Computational optimisation of a nanobody against a Roadblock/LC7 family protein from Catenulispora

The target was a Roadblock/LC7 family protein from Catenulispora, and the sequence used may represent a single domain of it. The binder was a nanobody of 120 residues. Both chains are numbered sequentially from their first residue, so binder positions do not follow an antibody numbering scheme.

Target sequence: MSLSAAFESPGVIGAALVDAVTGLAYRASGDFSAVGEAHETAELTTLIAEGLHEAGAAGELESVVVTTSGLHEIVHAVPGRAPLNSVVLVLALERERANLALAVRETASLAESILT

Starting nanobody: EVQLAESGGGLVEPGGSLRLSCAASGRTSNLGPMGWGRQAPGKQRELVATISSDGSTKYVDSVKGRFTISRDNAKNTVYLQMNSLKPEDTAVYYCNAEWYGDDKDLYLSWGQGTQVTVSS

A model of the two together, with the target as the first chain:
């Protein structure tokens, strides 16, 4: 498992691979404060997934993009492998340096390969 | 790299107690939080208790008041005192530890697990 590829995308300042059930970070790199605490990220993702399901959304939650005045945060589901719980890949990007559309695609691509 | 070794699991009657231990070895100079998770048959692994290096603790609601996590930083060992055990506590219990590598990345280690069986 390597997070180095995440930092090839412009603006990325932090990355983490987080167990969505326990909230523990399997790995984190860069500015950890920018990606938040792993526990809080897992709780937020779970809350969003539950809310969308209750609202009748089709399919499973794949990704979340959160934009604040200073940052984009991208959370993307990672295909699980037994015995691992569900996993999310979390990236934090500086808004001024990021190409958000590109970063979303690259995060999805990385999520598909990170556990292989 | 940090290796974790659990001990103290076993078979116990409901209402009984067990004390789990987990010793960390290897690159222990940069250990962060340590803790315990558990996995019951057919279920996902869940966090049970966590203790930070400063002694701050967190517990999952189902074990509050019954389980106590503690740590001995000098021995790099974490303990889980499990009291008032119930059949639903039956699981493999895994120790975990966060640690920082030379690259300043955060890593997570898990132990091999120790079986706890609460038989009614």
């Amino acid at each position: 498992m390597s997070l180095s590829a995440a930092f090839e995308s412009p603006g990325v300042i932090g990355a983490a691979l987080v167990d969505a059930v326990t909230g523990l970070a399997y790995r984190a790199s860069g500015d950890f404060s920018a990606v938040g605490e792993a526990h809080e990220t897992a709780e937020l993702t779970t809350l969003i997934a539950e809310g969308l399901h209750e609202a009748g959304a089709a399919g499973e939650l794949e990704s979340v993009v959160v934009t604040t005045s200073g940052l984009h945060e991208i959370v993307h589901a990672v295909p699980g492998r037994a015995p691992l719980n569900s996993v999310v890949l979390v990236l934090a990007l500086e808004r001024e340096r990021a190409n958000l559309a590109l970063a979303v695609r690259e995060t999805a691509s990385l999520a598909e390969s990170i556990l292989t | 790299e940090v290796q974790l070794a659990e001990s103290g699991g076993g078979l116990v009657e409901p209402g009984g107690s067990l004390r789990l231990s987990c010793a960390a070895s290897g690159r222990t100079s940069n250990l962060g939080p340590m803790g315990w998770g558990r996995q019951a048959p057919g279920k996902q692994r869940e966090l049970v208790a966590t203790i930070s290096s400063d002694g701050s603790t967190k517990y999952v609601d189902s074990v509050k008041g019954r389980f106590t996590i503690s740590r001995d930083n000098a021995k790099n060992t974490v303990y889980l005192q499990m009291n008032s055990l119930k059949p639903e506590d039956t699981a493999v219990y895994y120790c975990n530890a966060e640690w920082y590598g030379d690259d300043k990345d955060l890593y997570l280690s898990w132990g091999q697990g120790t079986q706890v069986t609460v038989s009614s």

All structures, and all judgements of binding, were computed by a model and not measured. The starting design could not be placed reliably on the target, so none of its contacts could be described. Each variant below was compared with the template, meaning the best design up to that point. Most of the mutations fell in CDR3, the long third binding loop, which spans roughly N96 to L108.

1. The first variant combined Y100D and L106F, both in CDR3 of the binder. It was less likely to bind than the template, by the model, and the starting design was retained. Y100D exchanged an aromatic side chain for a small, negatively charged one, while L106F enlarged a nonpolar one. Neither the template nor the variant had a dependable predicted placement, so the contacts gave no explanation.

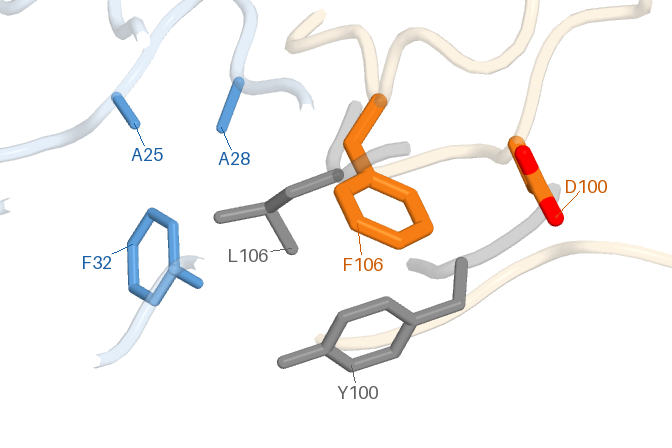
Close-up of the binder mutations L106F and Y100D, with old side chains in gray, new ones in orange, and target residues A25, A28 and F32 in blue. Throughout, dashed lines are the polar contacts of just the one model drawn; only those that persist from model to model count as bonds in the text.

2. L106F was then tested alone. By the model, this variant too was less likely to bind than the template, which remained the starting design. L106F was therefore enough to lower the prediction without Y100D, whose own effect stayed unknown. With no reliable pose on either side of the comparison, the cause could not be read from contacts.

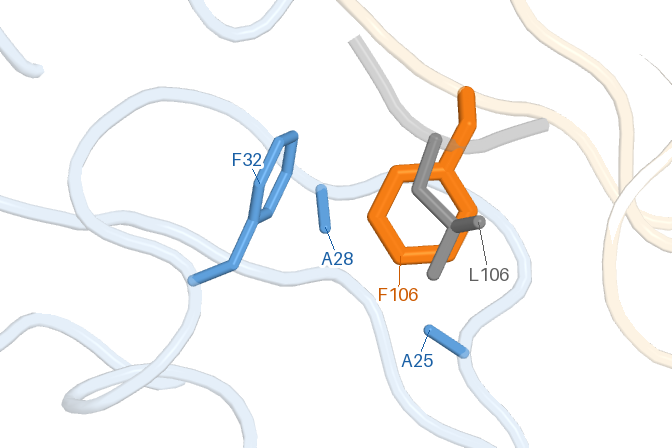
Close-up of the binder mutation L106F, with target residues A25, A28 and F32.

3. Y107E replaced a large aromatic residue of CDR3 with a negatively charged one. The model judged the variant less likely to bind, and the template was unchanged. Again neither design could be positioned with confidence, and the result was left unexplained.

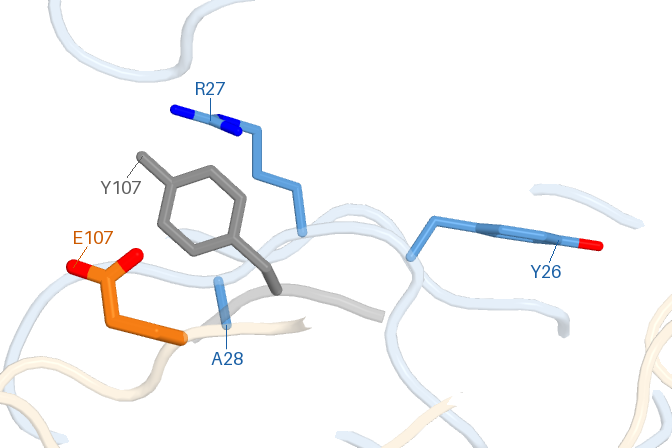
Close-up of the binder mutation Y107E, with target residues Y26, R27 and A28.

4. E98Q, near the start of CDR3, exchanged a negatively charged side chain for a neutral, polar one of similar size. The variant was much more likely to bind, by the model, and became the new template. Q98 itself made only slight contact with A25 of the target, but the complex now had a usable predicted pose. In it, binder D105 formed a salt bridge with target R27, and L106 and L108 formed backbone hydrogen bonds with A28 and Y26. Removing a charge that gained nothing at this site may have helped, although the small contact at Q98 does not account for so large a change.

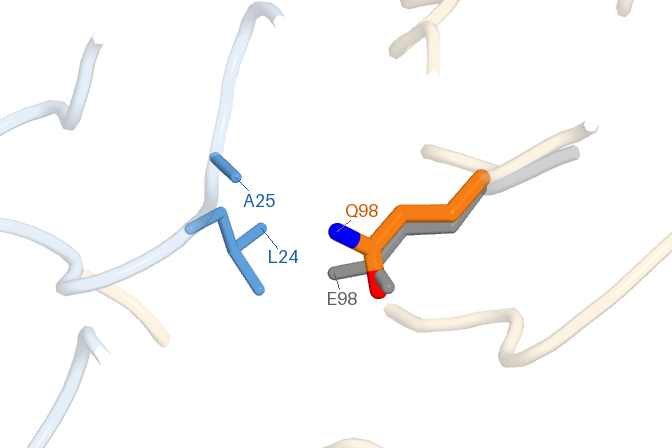
Close-up of the binder mutation E98Q, with target residues L24 and A25.

5. The next variant joined D105E, L106I and L108R. It was much less likely to bind than the template, by the model, and was not carried forward. In the template, D105 paired with R27 and hydrogen-bonded to S29, L106 rested on A28, and L108 covered L24, A25 and Y26. No trustworthy contacts remained at any of the three positions. The charged arginine was probably a poor substitute for leucine against the nonpolar L24 and A25, but the three mutations were not separated.

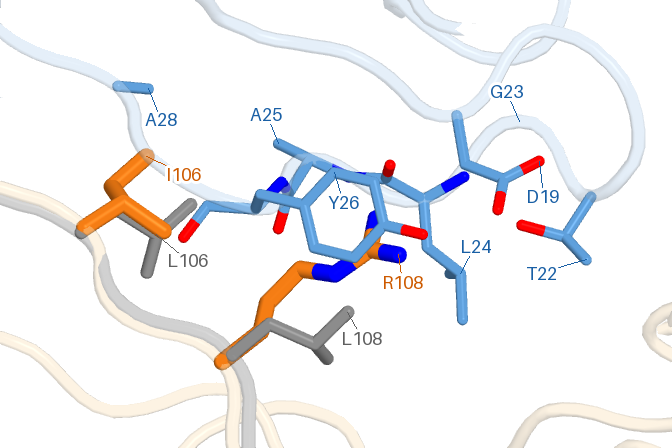
Close-up of the binder mutations L108R and L106I, with the variant laid onto the earlier design's pose, and target residues D19, T22, G23, L24, A25, Y26 and A28.

6. L106F and L108Y were introduced together. The prediction fell sharply: the variant was much less likely to bind, and the E98Q design stayed as the template. Both leucines had lain against the target strand, L106 at A28 and L108 across L24, A25 and Y26, and both contacts were lost from the model. Two larger aromatic side chains may have been too bulky for the space the leucines occupied, though the share of each is unknown.

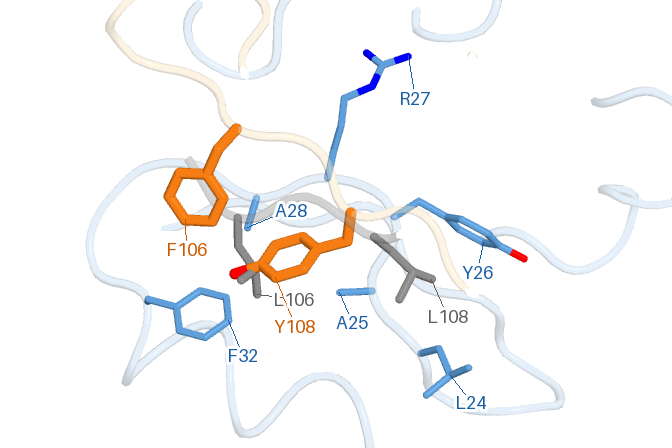
Close-up of the binder mutations L108Y and L106F, with target residues L24, A25, Y26, R27, A28 and F32.

7. L106Y and Y107K altered two neighbouring positions. By the model the variant was much less likely to bind, and the template was kept. Y107 had hydrogen-bonded to target R27 and lain against it, beside L106 on A28. Neither contact could be recovered with confidence. Lysine would bring a positive charge towards the positively charged R27, a plausible penalty, but L106Y changed at the same time.

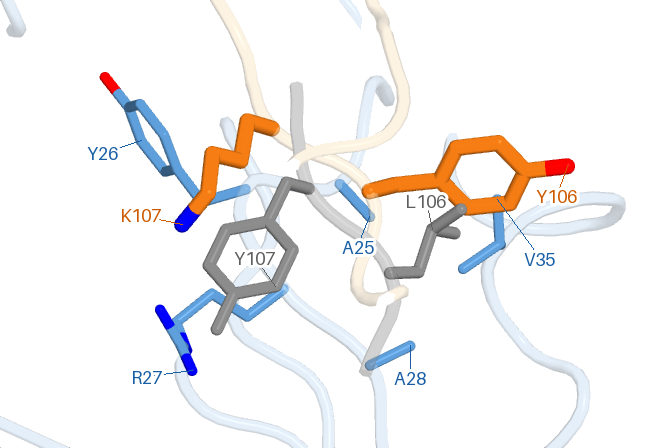
Close-up of the binder mutations L106Y and Y107K, with target residues A25, Y26, R27, A28 and V35.

8. L108V shortened one nonpolar side chain of CDR3. Even this modest mutation made the variant much less likely to bind, by the model, so the template did not change. L108 had covered L24, A25 and Y26 and formed a backbone hydrogen bond with Y26, whereas V108 had no reliable placement. The smaller side chain probably covered less of this nonpolar patch in the template's pose.

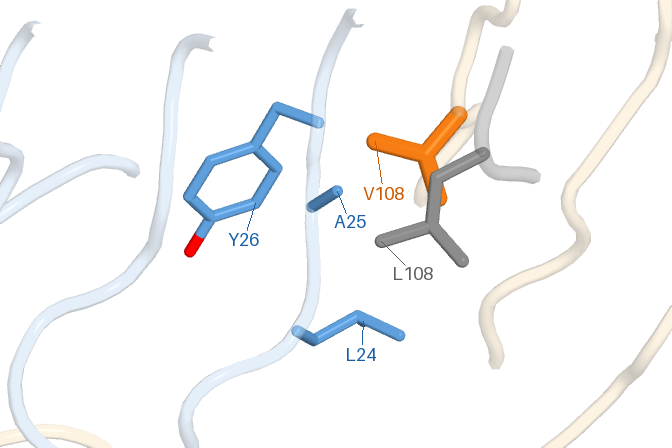
Close-up of the binder mutation L108V, with target residues L24, A25 and Y26.

9. Y107K was now tested on its own. The variant was much less likely to bind than the template, by the model, and was set aside. The tyrosine's hydrogen bond and close contact with R27 were both lost from the prediction. Repulsion between lysine and R27 is a likely reason, and the mutation was damaging without any change at L106.

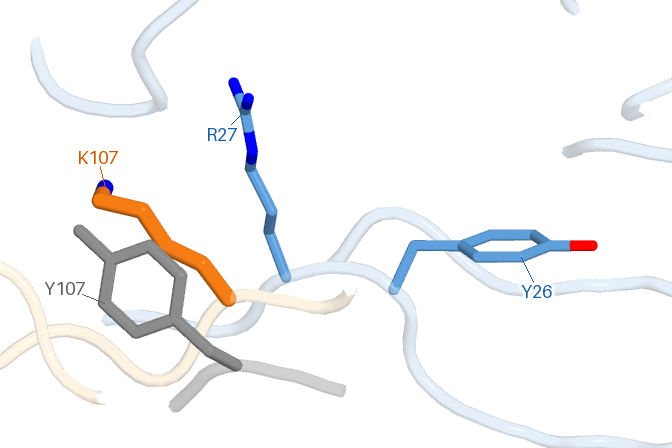
Close-up of the binder mutation Y107K, with target residues Y26 and R27.

10. Y107H placed a smaller aromatic side chain at the same position. The variant was about as likely to bind as the template, by the model, and the template was retained. H107 kept both the hydrogen bond to R27 and the contact with it, and binder D105 gained contacts with R27 and A28. Histidine, like tyrosine, is aromatic and can form hydrogen bonds, which probably explains why it was tolerated.

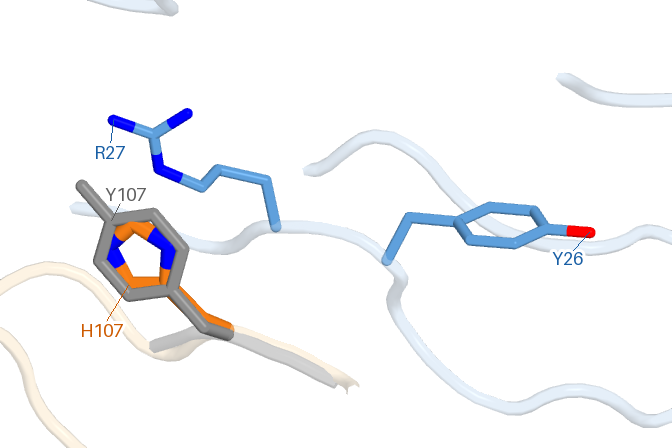
Close-up of the binder mutation Y107H, with target residues Y26 and R27.

11. L106N substituted a polar side chain of similar size for leucine. It was much less likely to bind, by the model, and the template stood. L106 had rested on A28 and shared a backbone hydrogen bond with it; N106 could not be placed dependably. The loss of a nonpolar side chain facing A28 is the simplest inference.

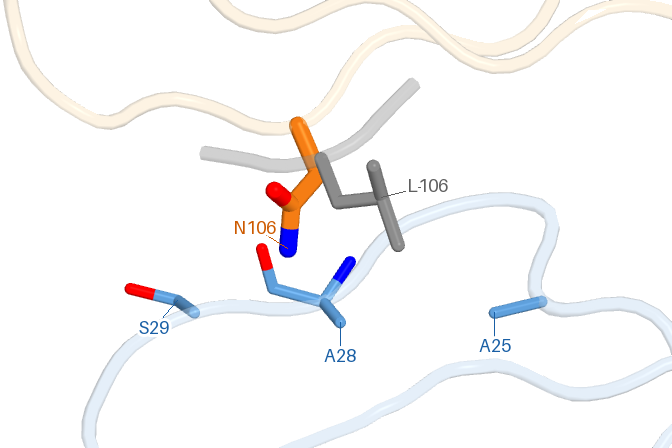
Close-up of the binder mutation L106N, with the variant laid onto the earlier design's pose, and target residues A25, A28 and S29.

12. D103T and L108K were made together. This variant also was much less likely to bind than the template, by the model, and was not adopted. D103 had only grazed R27, while L108 had been in broad contact with L24, A25 and Y26. A charged lysine probably suited that nonpolar patch badly, but the contribution of D103T was not isolated.

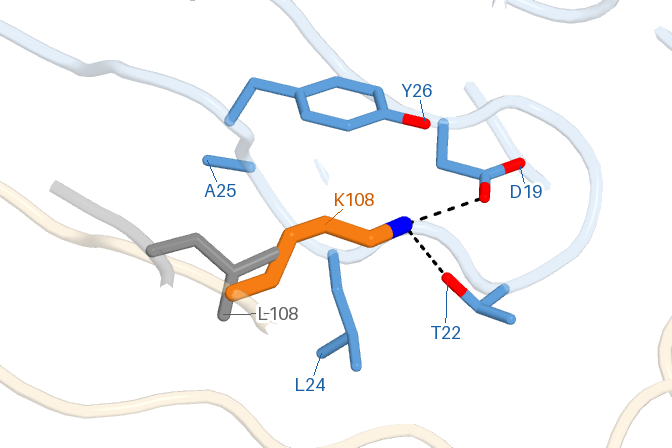
Close-up of the binder mutation L108K, with target residues D19, T22, L24, A25 and Y26.

13. D105F, L106I and Y107F changed three consecutive residues. The model rated the variant much less likely to bind, leaving the template in place. Phenylalanine at 105 could not form the salt bridge with R27, and phenylalanine at 107 lacked the hydroxyl group of tyrosine. Lost charge and polarity near R27 may explain the fall, with L106I as a further possible cause.

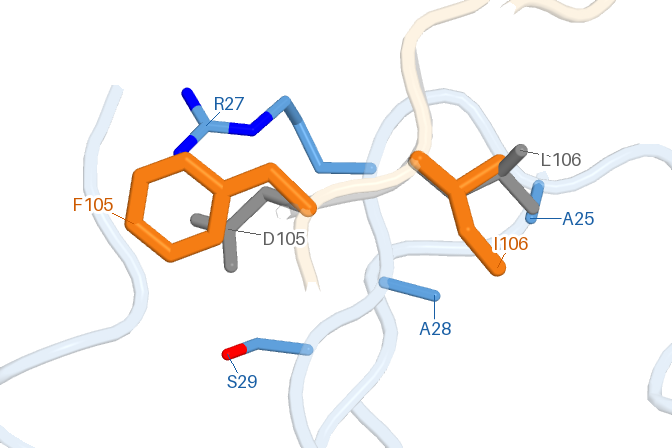
Close-up of the binder mutations L106I and D105F, with the variant laid onto the earlier design's pose, and target residues A25, R27, A28 and S29.

14. Q98S and L106A both shortened side chains. The variant was much less likely to bind, by the model, and the template was unchanged. Q98 had touched A25 only lightly, whereas L106 had lain against A28. Reduced nonpolar contact from alanine may have mattered, but the two mutations were not tested apart.

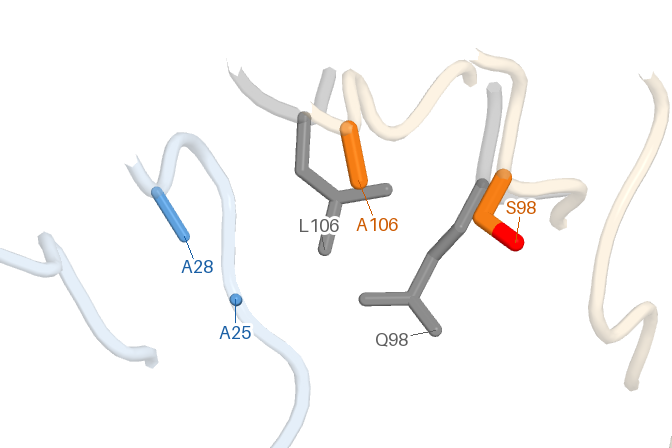
Close-up of the binder mutations L106A and Q98S, with the variant laid onto the earlier design's pose, and target residues A25 and A28.

15. S53V in CDR2 was combined with N96V and L108V in CDR3. This variant was more likely to bind than the template, by the model, and replaced it. The pose shifted. V96 now lay firmly against L24, which N96 had only brushed, while V108 kept its backbone hydrogen bond with Y26 but no longer covered L24 or A25. Position 53 had no lasting contact before or after. Elsewhere, the Q44 side chain gained hydrogen bonds to the backbone of G80 and A82, and Y107 lost its hydrogen bond to R27. A nonpolar residue at 96 suits L24 and may have offset the shorter V108, but the gain belongs to the combination.

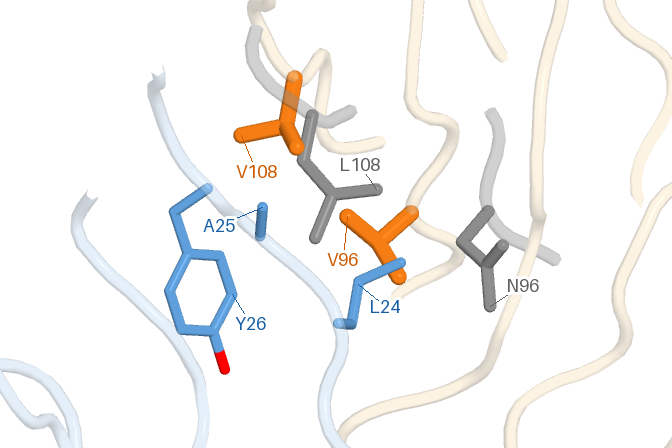
Close-up of the binder mutations L108V and N96V, with target residues L24, A25 and Y26.

16. Y107A removed the aromatic ring at position 107. The variant was less likely to bind, by the model, so the triple-mutation design remained the template. Y107 had lain against R27, and A107 made only marginal contact with Y26 and R27. The D105 salt bridge with R27 also disappeared, as did contacts of R45 and W110 with L84, although L106 gained contact with R27 and F32. Alanine was probably too small to cover R27 as tyrosine had.

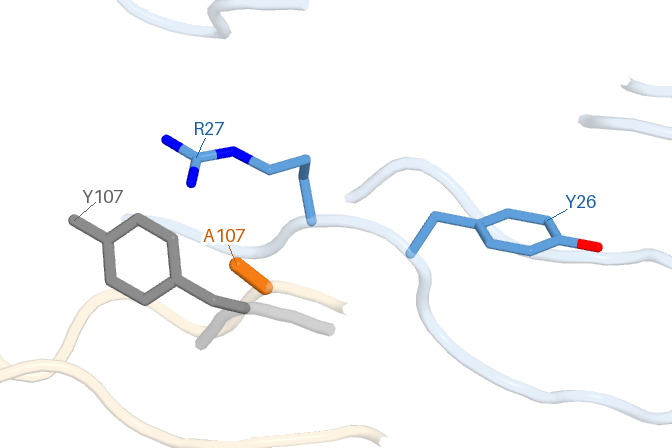
Close-up of the binder mutation Y107A, with target residues Y26 and R27.

17. P33A in CDR1 was paired with Y100I in CDR3. The variant was more likely to bind, by the model, and became the template. A33 touched L24 less than P33 had, while I100 maintained the contact with F32. L106 gained contact with R27, but Q44 lost its hydrogen bond to the G80 backbone and its contact with L84, and V60 lost V21. Isoleucine is a nonpolar partner suited to F32, yet the contacts do not clearly explain the improvement or show which mutation produced it.

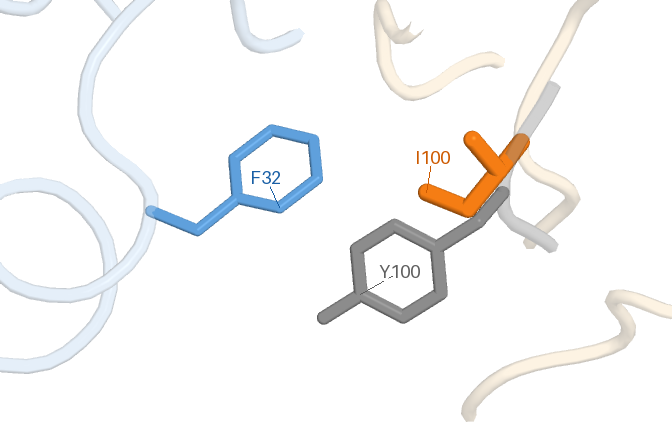
Close-up of the binder mutation Y100I, with target residue F32.

This last variant was the best design overall, and much more likely to bind than the starting nanobody, by the model. It carried P33A, S53V, N96V, E98Q, Y100I and L108V.

Final nanobody: EVQLAESGGGLVEPGGSLRLSCAASGRTSNLGAMGWGRQAPGKQRELVATISVDGSTKYVDSVKGRFTISRDNAKNTVYLQMNSLKPEDTAVYYCVAQWIGDDKDLYVSWGQGTQVTVSS

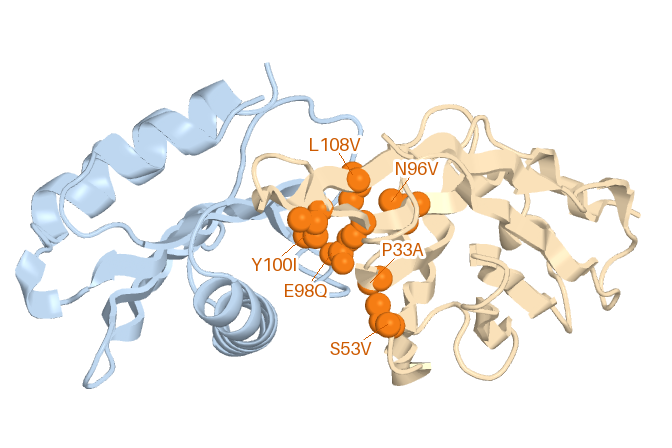
The whole final complex, with the target in pale blue, the binder in pale orange, and the side chains that differ from the starting design as orange spheres.

The predictions favor a binder whose CDR3 runs along target residues L24 to S29. Position 106 should stay leucine: phenylalanine and asparagine each failed alone, and isoleucine, tyrosine and alanine failed in combinations. D105 is best kept, since its negative charge pairs with R27; glutamate and phenylalanine were tried there only alongside other mutations. Position 107 favors tyrosine or histidine over R27, while lysine, alanine and, in the starting design, glutamate were unfavorable.

Glutamine is preferred to glutamate at 98, where in the final model its side chain hydrogen-bonds to the backbone of A25. Position 108 needs a nonpolar residue, but its size depends on the surroundings: valine failed alone and was accepted with S53V and N96V. Arginine, lysine and tyrosine there appeared only in failed combinations. Valine at 96 against L24 and isoleucine at 100 against F32 look suitable, though neither was isolated. Outside CDR3, L47 and T50 cover the nonpolar L24 and its neighbours, W110 meets Y26 and L84, and K58 pairs with E43. These four were never varied, so keeping them is a cautious choice, not a tested rule. Above all, the predictions advise against placing positive charge beside R27 or disturbing L106.